Fitting a nanobody to a DUF86 domain-containing protein

The surface this nanobody covers is mostly helical, with hydrophobic side chains and a glycine set among polar and charged residues. It belongs to a DUF86 domain-containing protein from unclassified Elusimicrobiota. Every structure and binding change here comes from computation, and none has been confirmed by measurement.

Target sequence: MLDRERILAKSGELERYLKELDEVFPANIEEYKKIEKKRSCERILQLIIECLIDIAKLFVKNLRLGIPSGENDLLKKLSEAKVLSASSAAALQSMRGFRNILIHDYADVDDALVFKYVMENSGDFDKIRREFLEFLKNGK

Starting nanobody: EVQLVESGGGLVQAGGSLRLSCVASGIDYDQIDGAWYRQPPGNERDWVATIFGDYISYADSVKGRFTVSRDNAKNTLYLQMNSLEPEDTATYYCWDIYDDIWGQGTLVTVSS

Folding the sequences together gives this model.
Amino acid sequence: MLDRERILAKSGELERYLKELDEVFPANIEEYKKIEKKRSCERILQLIIECLIDIAKLFVKNLRLGIPSGENDLLKKLSEAKVLSASSAAALQSMRGFRNILIHDYADVDDALVFKYVMENSGDFDKIRREFLEFLKNGK
Amino acid sequence: EVQLVESGGGLVQAGGSLRLSCVASGIDYDQIDGAWYRQPPGNERDWVATIFGDYISYADSVKGRFTVSRDNAKNTLYLQMNSLEPEDTATYYCWDIYDDIWGQGTLVTVSS
């Protein structure tokens, strides 16, 4: 049985982070390279992705899809259960890697990669959130 | 469990080339993504190159000389190093982005 209140609370947190990212994320790489912008964006992106993974974990637990062997298996279970589309599960797997790039102390030298990834992929954050909520509305 | 094993290091003359390999085992995803780092003797570990999906990037010091690539069928990342200089002397490590795991390193020594 789905814990609708906890999932909705997490979705609300995610929605706030998405709004914050929209307010902070600059339109060009030169603004992004400014240290205050960079640090703010990195933190908000990390929180968004962690929140998405947390929601994914709640679905796997609440739907009793088994104990995942790792985070990739978590996403595979959700795709098989139709909680996420195959494309959204693949996008969240990519975001898992991106999060590790963001938090890895040795990897902070490639601002261009981070900026380009967000410009090309940030639409998927909200798409995944919507798929989670759509399943919640239609689930039993 | 995911494990990474680097190979291909050795002694090479300045101007020469080497190809490093990083073989992953125990992964459950179709595409190997990762990064190469190097640690010169007595110094900090420095970023060299990243391959992540379609995103490829290089440190300024190696751009144009080094090429990162992958062979997903062999679960292997490669670092092709051309026009080697003594400053490239280091232990080279690969890093698996998805599981946040490092290999043991392979030593590259570039002599003048």

Numbering is sequential along each chain, not by an antibody scheme. Mutations are always in the binder, whose binding loops are CDR1, CDR2 and CDR3. Each variant is made from the incumbent, the best design so far.

Problem. Asp28 in CDR1 packs against target Asn72 and forms a backbone hydrogen bond with it, while Thr50 in CDR2 grazes target Leu113. Does predicted binding get worse or better with Asp28 to Lys and Thr50 to Val?

Solution. Worse, most likely. Lys28 has no lasting contact, although binder Ile27 now meets Asn72, and Val50 still only grazes Leu113. The lost hydrogen bond may matter, but neither mutation is tested alone.

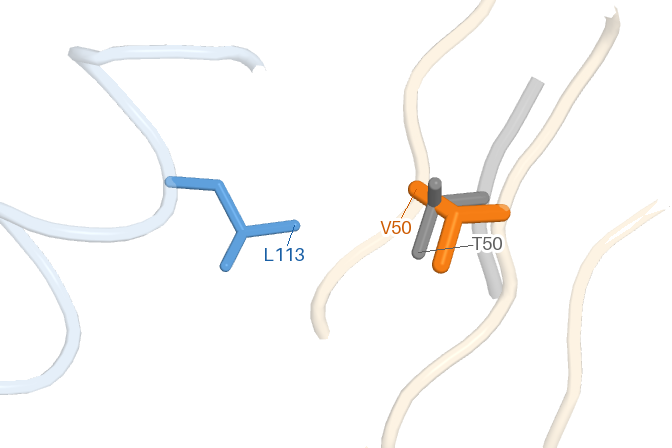
Thr50 to Val beside target Leu113, with the old side chain gray, the new one orange and the target blue. Dashes in these pictures mark polar contacts in a single prediction; some don't hold up in repeat predictions, and the text doesn't count them.

Problem. Gln31 in CDR1 has no steady partner, and Ser57 in CDR2 hydrogen-bonds to target Asp110. Tyr98 in CDR3 rests on target Gln93 and Gly97, with a backbone hydrogen bond to Arg96. Which is predicted to bind more tightly, the incumbent or a variant with Gln31 to Glu, Ser57 to Ala and Tyr98 to Gln?

Solution. The incumbent, by far. Gln98 hydrogen-bonds to target Gln93, but Ala57 loses Asp110, and binder Tyr55 loses contacts with target Lys116, Tyr117 and Glu120. These CDR2 losses plausibly outweigh the gains.

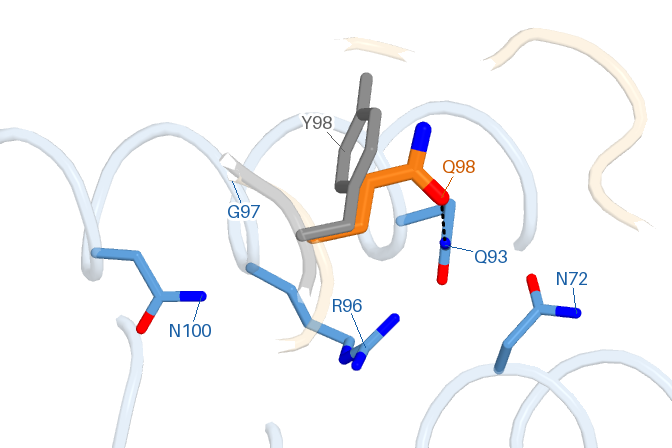
Tyr98 to Gln near target Gln93, Arg96 and Asn100.

Problem. What affinity change is expected from Tyr98 to Trp alone, which enlarges the ring lying on target Gln93 and Gly97?

Solution. A decrease. Trp98 packs against target Gln93, Arg96 and Gly97 but lacks the backbone hydrogen bond to Arg96. The bulkier ring may displace the loop.

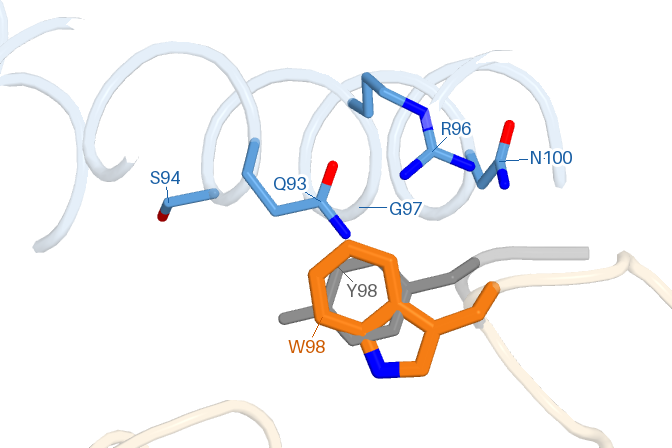
Tyr98 to Trp near target Gln93, Arg96 and Gly97.

Problem. Tyr55 in CDR2 lies against target Leu113, Lys116 and Tyr117 and hydrogen-bonds to Glu120 and Asn121. In CDR3, Tyr98 covers target Gln93 and Gly97, and Asp100 brushes target Asn100 and His104. Do Tyr55 to Val, Tyr98 to Phe and Asp100 to Thr give a poorer binder?

Solution. Yes, a far poorer one is predicted. There is no reliable bound arrangement from which to read contacts. Val55 is a suspect, having neither tyrosine's reach nor its hydroxyl.

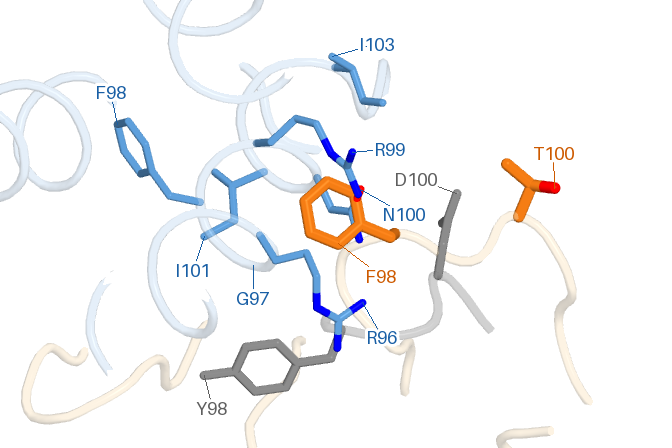
Tyr98 to Phe and Asp100 to Thr, overlaid on the incumbent's pose, near target Arg96, Gly97 and Asn100.

Problem. Phe52 in CDR2 sits against target Gly97, Phe98, Ile101 and Tyr117. How does the Phe52 to Asn variant compare with the incumbent in predicted affinity?

Solution. It falls far short, and its placement is uncertain. A small polar amide is probably a poor substitute for a ring on this hydrophobic patch.

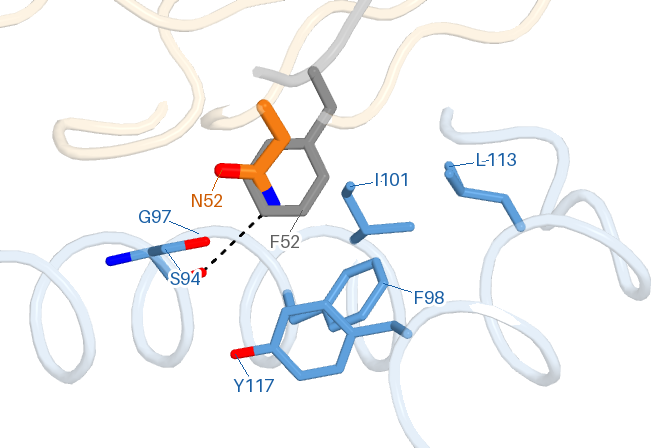
Phe52 to Asn among target Gly97, Phe98, Ile101 and Tyr117.

Problem. Thr50 scarcely reaches target Leu113, and Ser57 hydrogen-bonds to target Asp110. In what direction, if any, would Thr50 to Met with Ser57 to Arg move binding?

Solution. Upward, by prediction, and this variant becomes the incumbent. Met50 packs against target Ile101 and Leu113, while Arg57 trades Asp110 for contact with Leu113. Longer side chains seem to cover this hydrophobic surface better, though the credit cannot be divided.

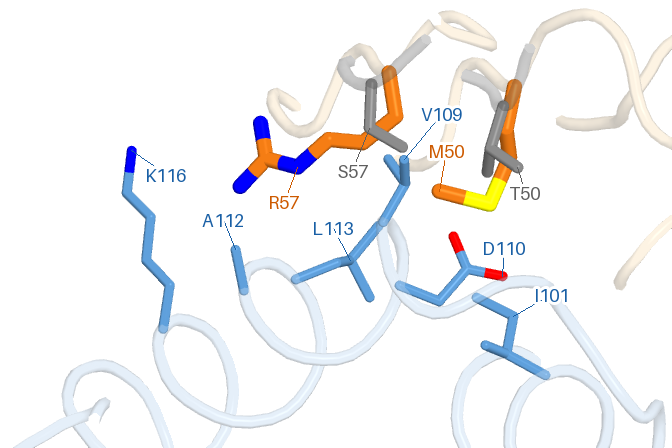
Thr50 to Met and Ser57 to Arg near target Ile101, Asp110 and Leu113.

Problem. Asp28 has its backbone hydrogen bond to target Asn72. Tyr98 covers target Gln93 and Gly97, now with backbone bonds to both Arg96 and Asn100. Does predicted binding get worse or better with Asp28 to Ser and Tyr98 to Arg?

Solution. Most likely neither, so the incumbent stays. Ser28 makes a backbone bond to target Lys76 instead, and Arg98 keeps the tyrosine's contacts except Gly97. The exchange looks even.

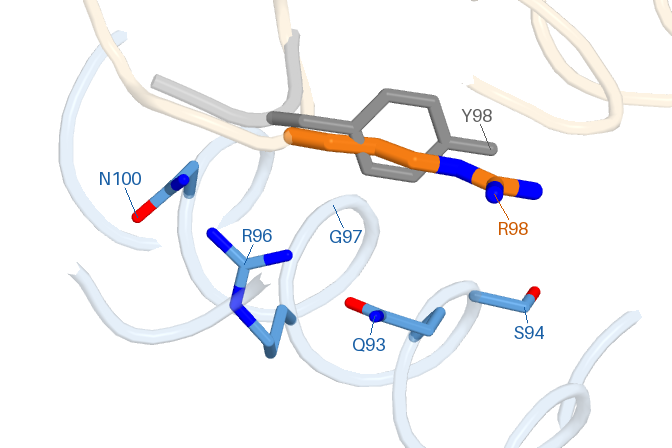
Tyr98 to Arg near target Gln93, Arg96 and Asn100.

Problem. Binder Ile97 in CDR3 touches target Gly97 and Ile101 and has a backbone hydrogen bond to Asn100. Which is predicted to bind more tightly, the Ile97 to Pro variant or the incumbent?

Solution. The incumbent. Pro97 keeps Gly97 and Asn100 but loses Ile101, and binder Tyr98 loses its own bond to Asn100. Proline's rigid backbone may bend the loop unfavorably.

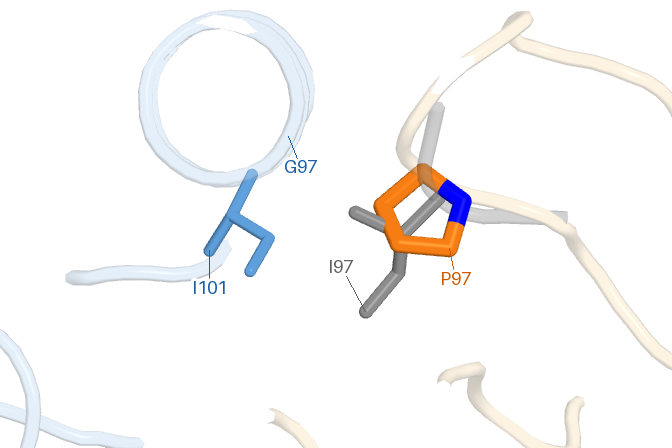
Ile97 to Pro beside target Gly97 and Ile101.

Problem. Asp28 bonds to target Asn72, Phe52 covers the hydrophobic patch, and Tyr98 rests on target Gln93 and Gly97. What affinity change is expected from Asp28 to Tyr, Phe52 to Ile and Tyr98 to Trp?

Solution. A large decrease, with no dependable model of the complex. Trp98 is already unfavorable alone, and branched Ile52 may fit the patch less well than a flat ring.

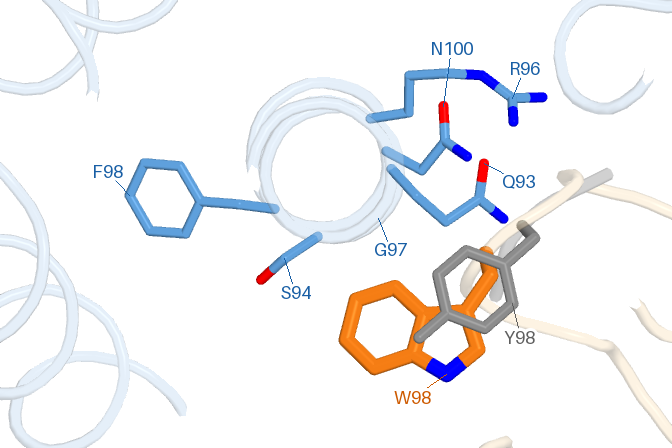
Tyr98 to Trp with target Gln93, Arg96, Gly97 and Phe98.

Problem. Phe52 contacts target Ser94, Gly97, Phe98, Ile101 and Tyr117. Is the Phe52 to Ser variant a poorer binder than the incumbent?

Solution. Yes, much poorer by prediction, and it cannot be placed with confidence. Like asparagine, serine probably leaves the hydrophobic patch uncovered.

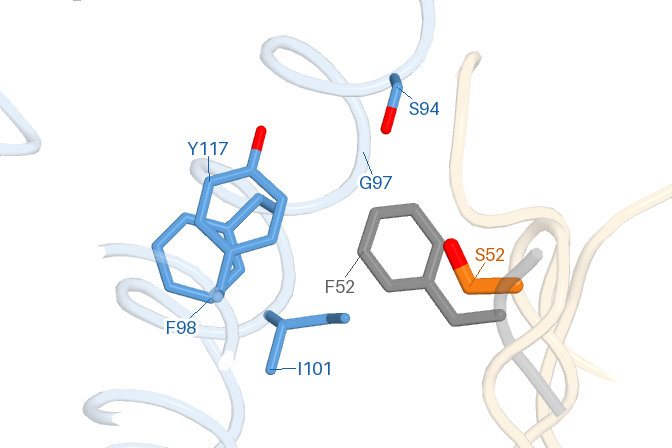
Phe52 to Ser among target Phe98, Ile101 and Tyr117.

Problem. Tyr55 lies along the target helix from Leu113 to Asn121, Tyr58 in CDR2 has no stable contact, and Tyr98 covers target Gln93 and Gly97. How does a variant with Tyr55 to Lys, Tyr58 to Asp and Tyr98 to His compare in predicted affinity?

Solution. It falls far short of the incumbent. Lys55 makes only a salt bridge to target Glu120, Asp58 finds no partner, and His98 keeps the backbone bonds while hydrogen-bonding to Gln93. Losing the broad contact of Tyr55 is the likeliest cause.

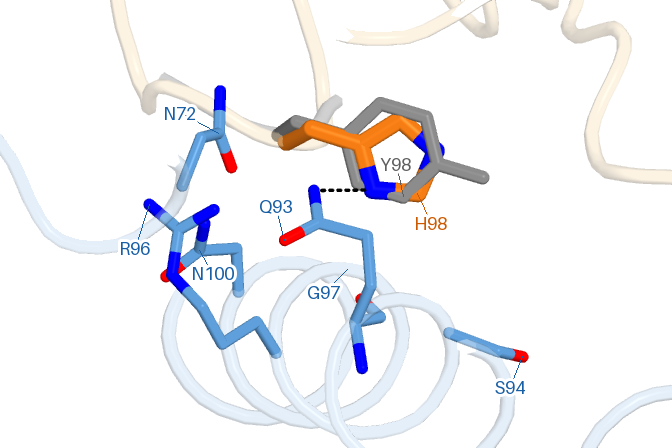
Tyr98 to His near target Gln93, Arg96 and Asn100.

Problem. Asp28 bonds to target Asn72, and Ile97 packs against target Gly97 and Ile101. Which way, if any, would Asp28 to Glu with Ile97 to Thr move binding?

Solution. Predicted binding stays about level, and the incumbent remains. Glu28 has no steady contact. Thr97 loses Ile101 but keeps its other contacts and adds a hydrogen bond to the backbone of target Gly97, which may compensate.

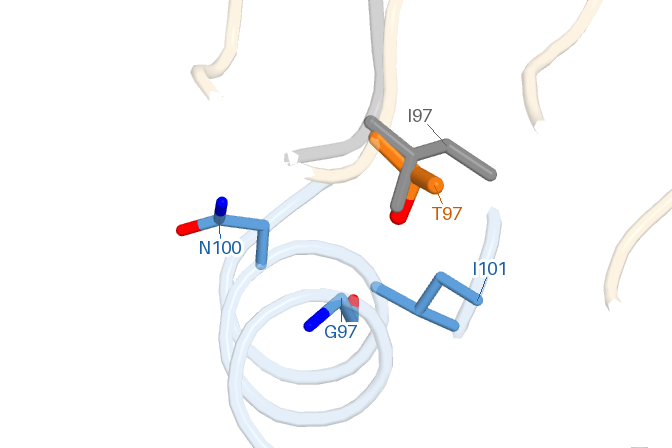
Ile97 to Thr beside target Gly97, Asn100 and Ile101.

Problem. Asp54 in CDR2 makes no lasting contact with the target. Does predicted binding get worse or better with Asp54 to Lys?

Solution. Better, most likely, and Lys54 is carried forward. It forms a salt bridge with target Glu120. A long, positive side chain presumably finds attraction where aspartate offers only a like charge.

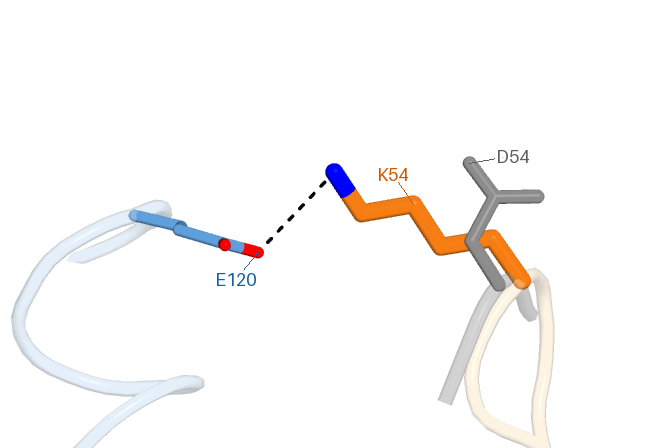
Asp54 to Lys beside target Glu120.

Problem. Asp28 now contacts target Asn72 and Asp73, Gly53 in CDR2 has no regular partner, and Tyr98 covers target Gln93 and Gly97. Which is predicted to bind more tightly, the incumbent or a variant with Asp28 to Ser, Gly53 to Asp and Tyr98 to Arg?

Solution. The variant, which becomes the incumbent. Asp53 hydrogen-bonds to target Ser94, while Ser28 and Arg98 repeat their earlier contacts. Binder Ile27 gains target Asn72, and binder Met50 loses target Ile101. Since Ser28 with Arg98 is neutral in the earlier background, Asp53 probably supplies the gain, though it is not tested alone.

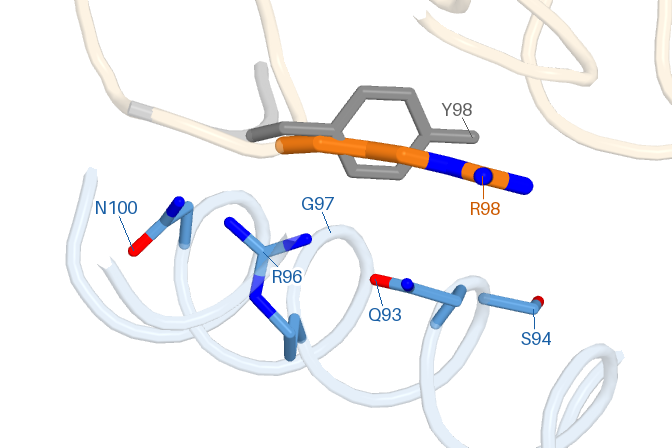
Tyr98 to Arg with target Gln93, Ser94, Arg96 and Asn100.

Problem. Ile97 still rests on target Gly97 and Ile101. What affinity change is expected from Ile97 to Val, which removes one carbon?

Solution. A decrease. Val97 keeps the same partners, so its own contacts do not explain the result. Elsewhere, some contacts are gained, but binder Met50 loses target Leu113 and binder Asp100 loses target His104, suggesting a shifted fit.

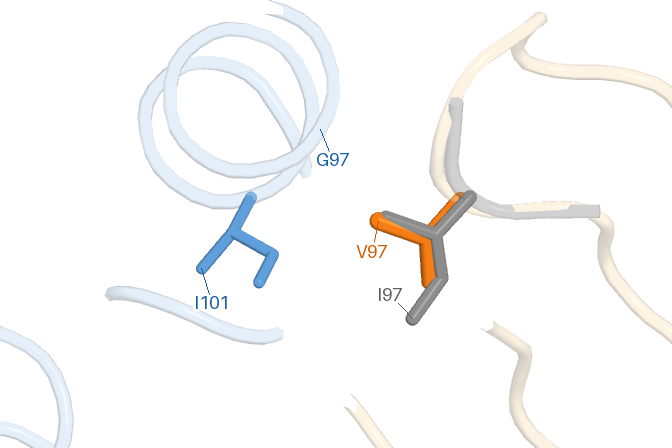
Ile97 to Val beside target Gly97 and Ile101.

Problem. Ser28 bonds to target Lys76, Tyr55 spans target Leu113 to Asn121, and Ile97 touches target Gly97 and Ile101. Do Ser28 to His, Tyr55 to Arg and Ile97 to Asp give a poorer binder?

Solution. Yes, a far poorer one is expected, and no trustworthy bound structure emerges. Putting charges at two packing positions may be responsible.

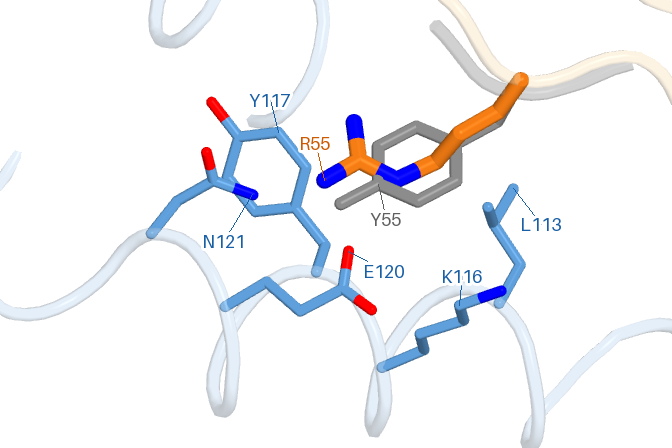
Tyr55 to Arg, overlaid on the incumbent's pose, near target Leu113, Tyr117 and Glu120.

The overall best design carries Asp28 to Ser, Thr50 to Met, Gly53 to Asp, Asp54 to Lys, Ser57 to Arg and Tyr98 to Arg. It is predicted to bind far better than the start, with a confidently modelled interface.

Final sequence: EVQLVESGGGLVQAGGSLRLSCVASGISYDQIDGAWYRQPPGNERDWVAMIFDKYIRYADSVKGRFTVSRDNAKNTLYLQMNSLEPEDTATYYCWDIRDDIWGQGTLVTVSS

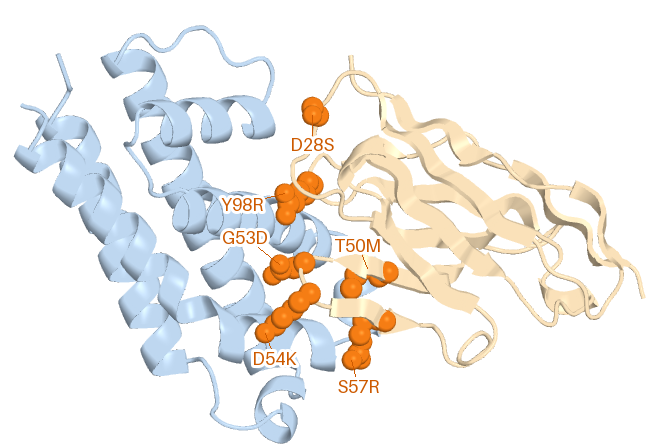
The final complex, with the target pale blue, the binder pale orange and side chains that differ from the start as orange spheres.

The predictions favor a binder anchored by two CDR2 rings: Phe52 on the patch around target Phe98 and Ile101, and Tyr55 along the helix bearing target Tyr117. Around these, they favor a positive Lys54 facing target Glu120 and probably a hydrogen-bonding Asp53 facing target Ser94. They also favor the long side chains of Met50 and Arg57. In the final model, Met50 packs against target Tyr106 and Leu113, and Arg57 forms a salt bridge with target Asp110.

In CDR3, they favor keeping the backbone hydrogen bonds to target Arg96 and Asn100, with isoleucine or perhaps threonine at binder position 97 and tyrosine or arginine at 98. They disfavor proline or valine at 97, tryptophan at 98 and small polar residues at 52. Every variant lacking Tyr55 also fares far worse, although each carries other mutations too.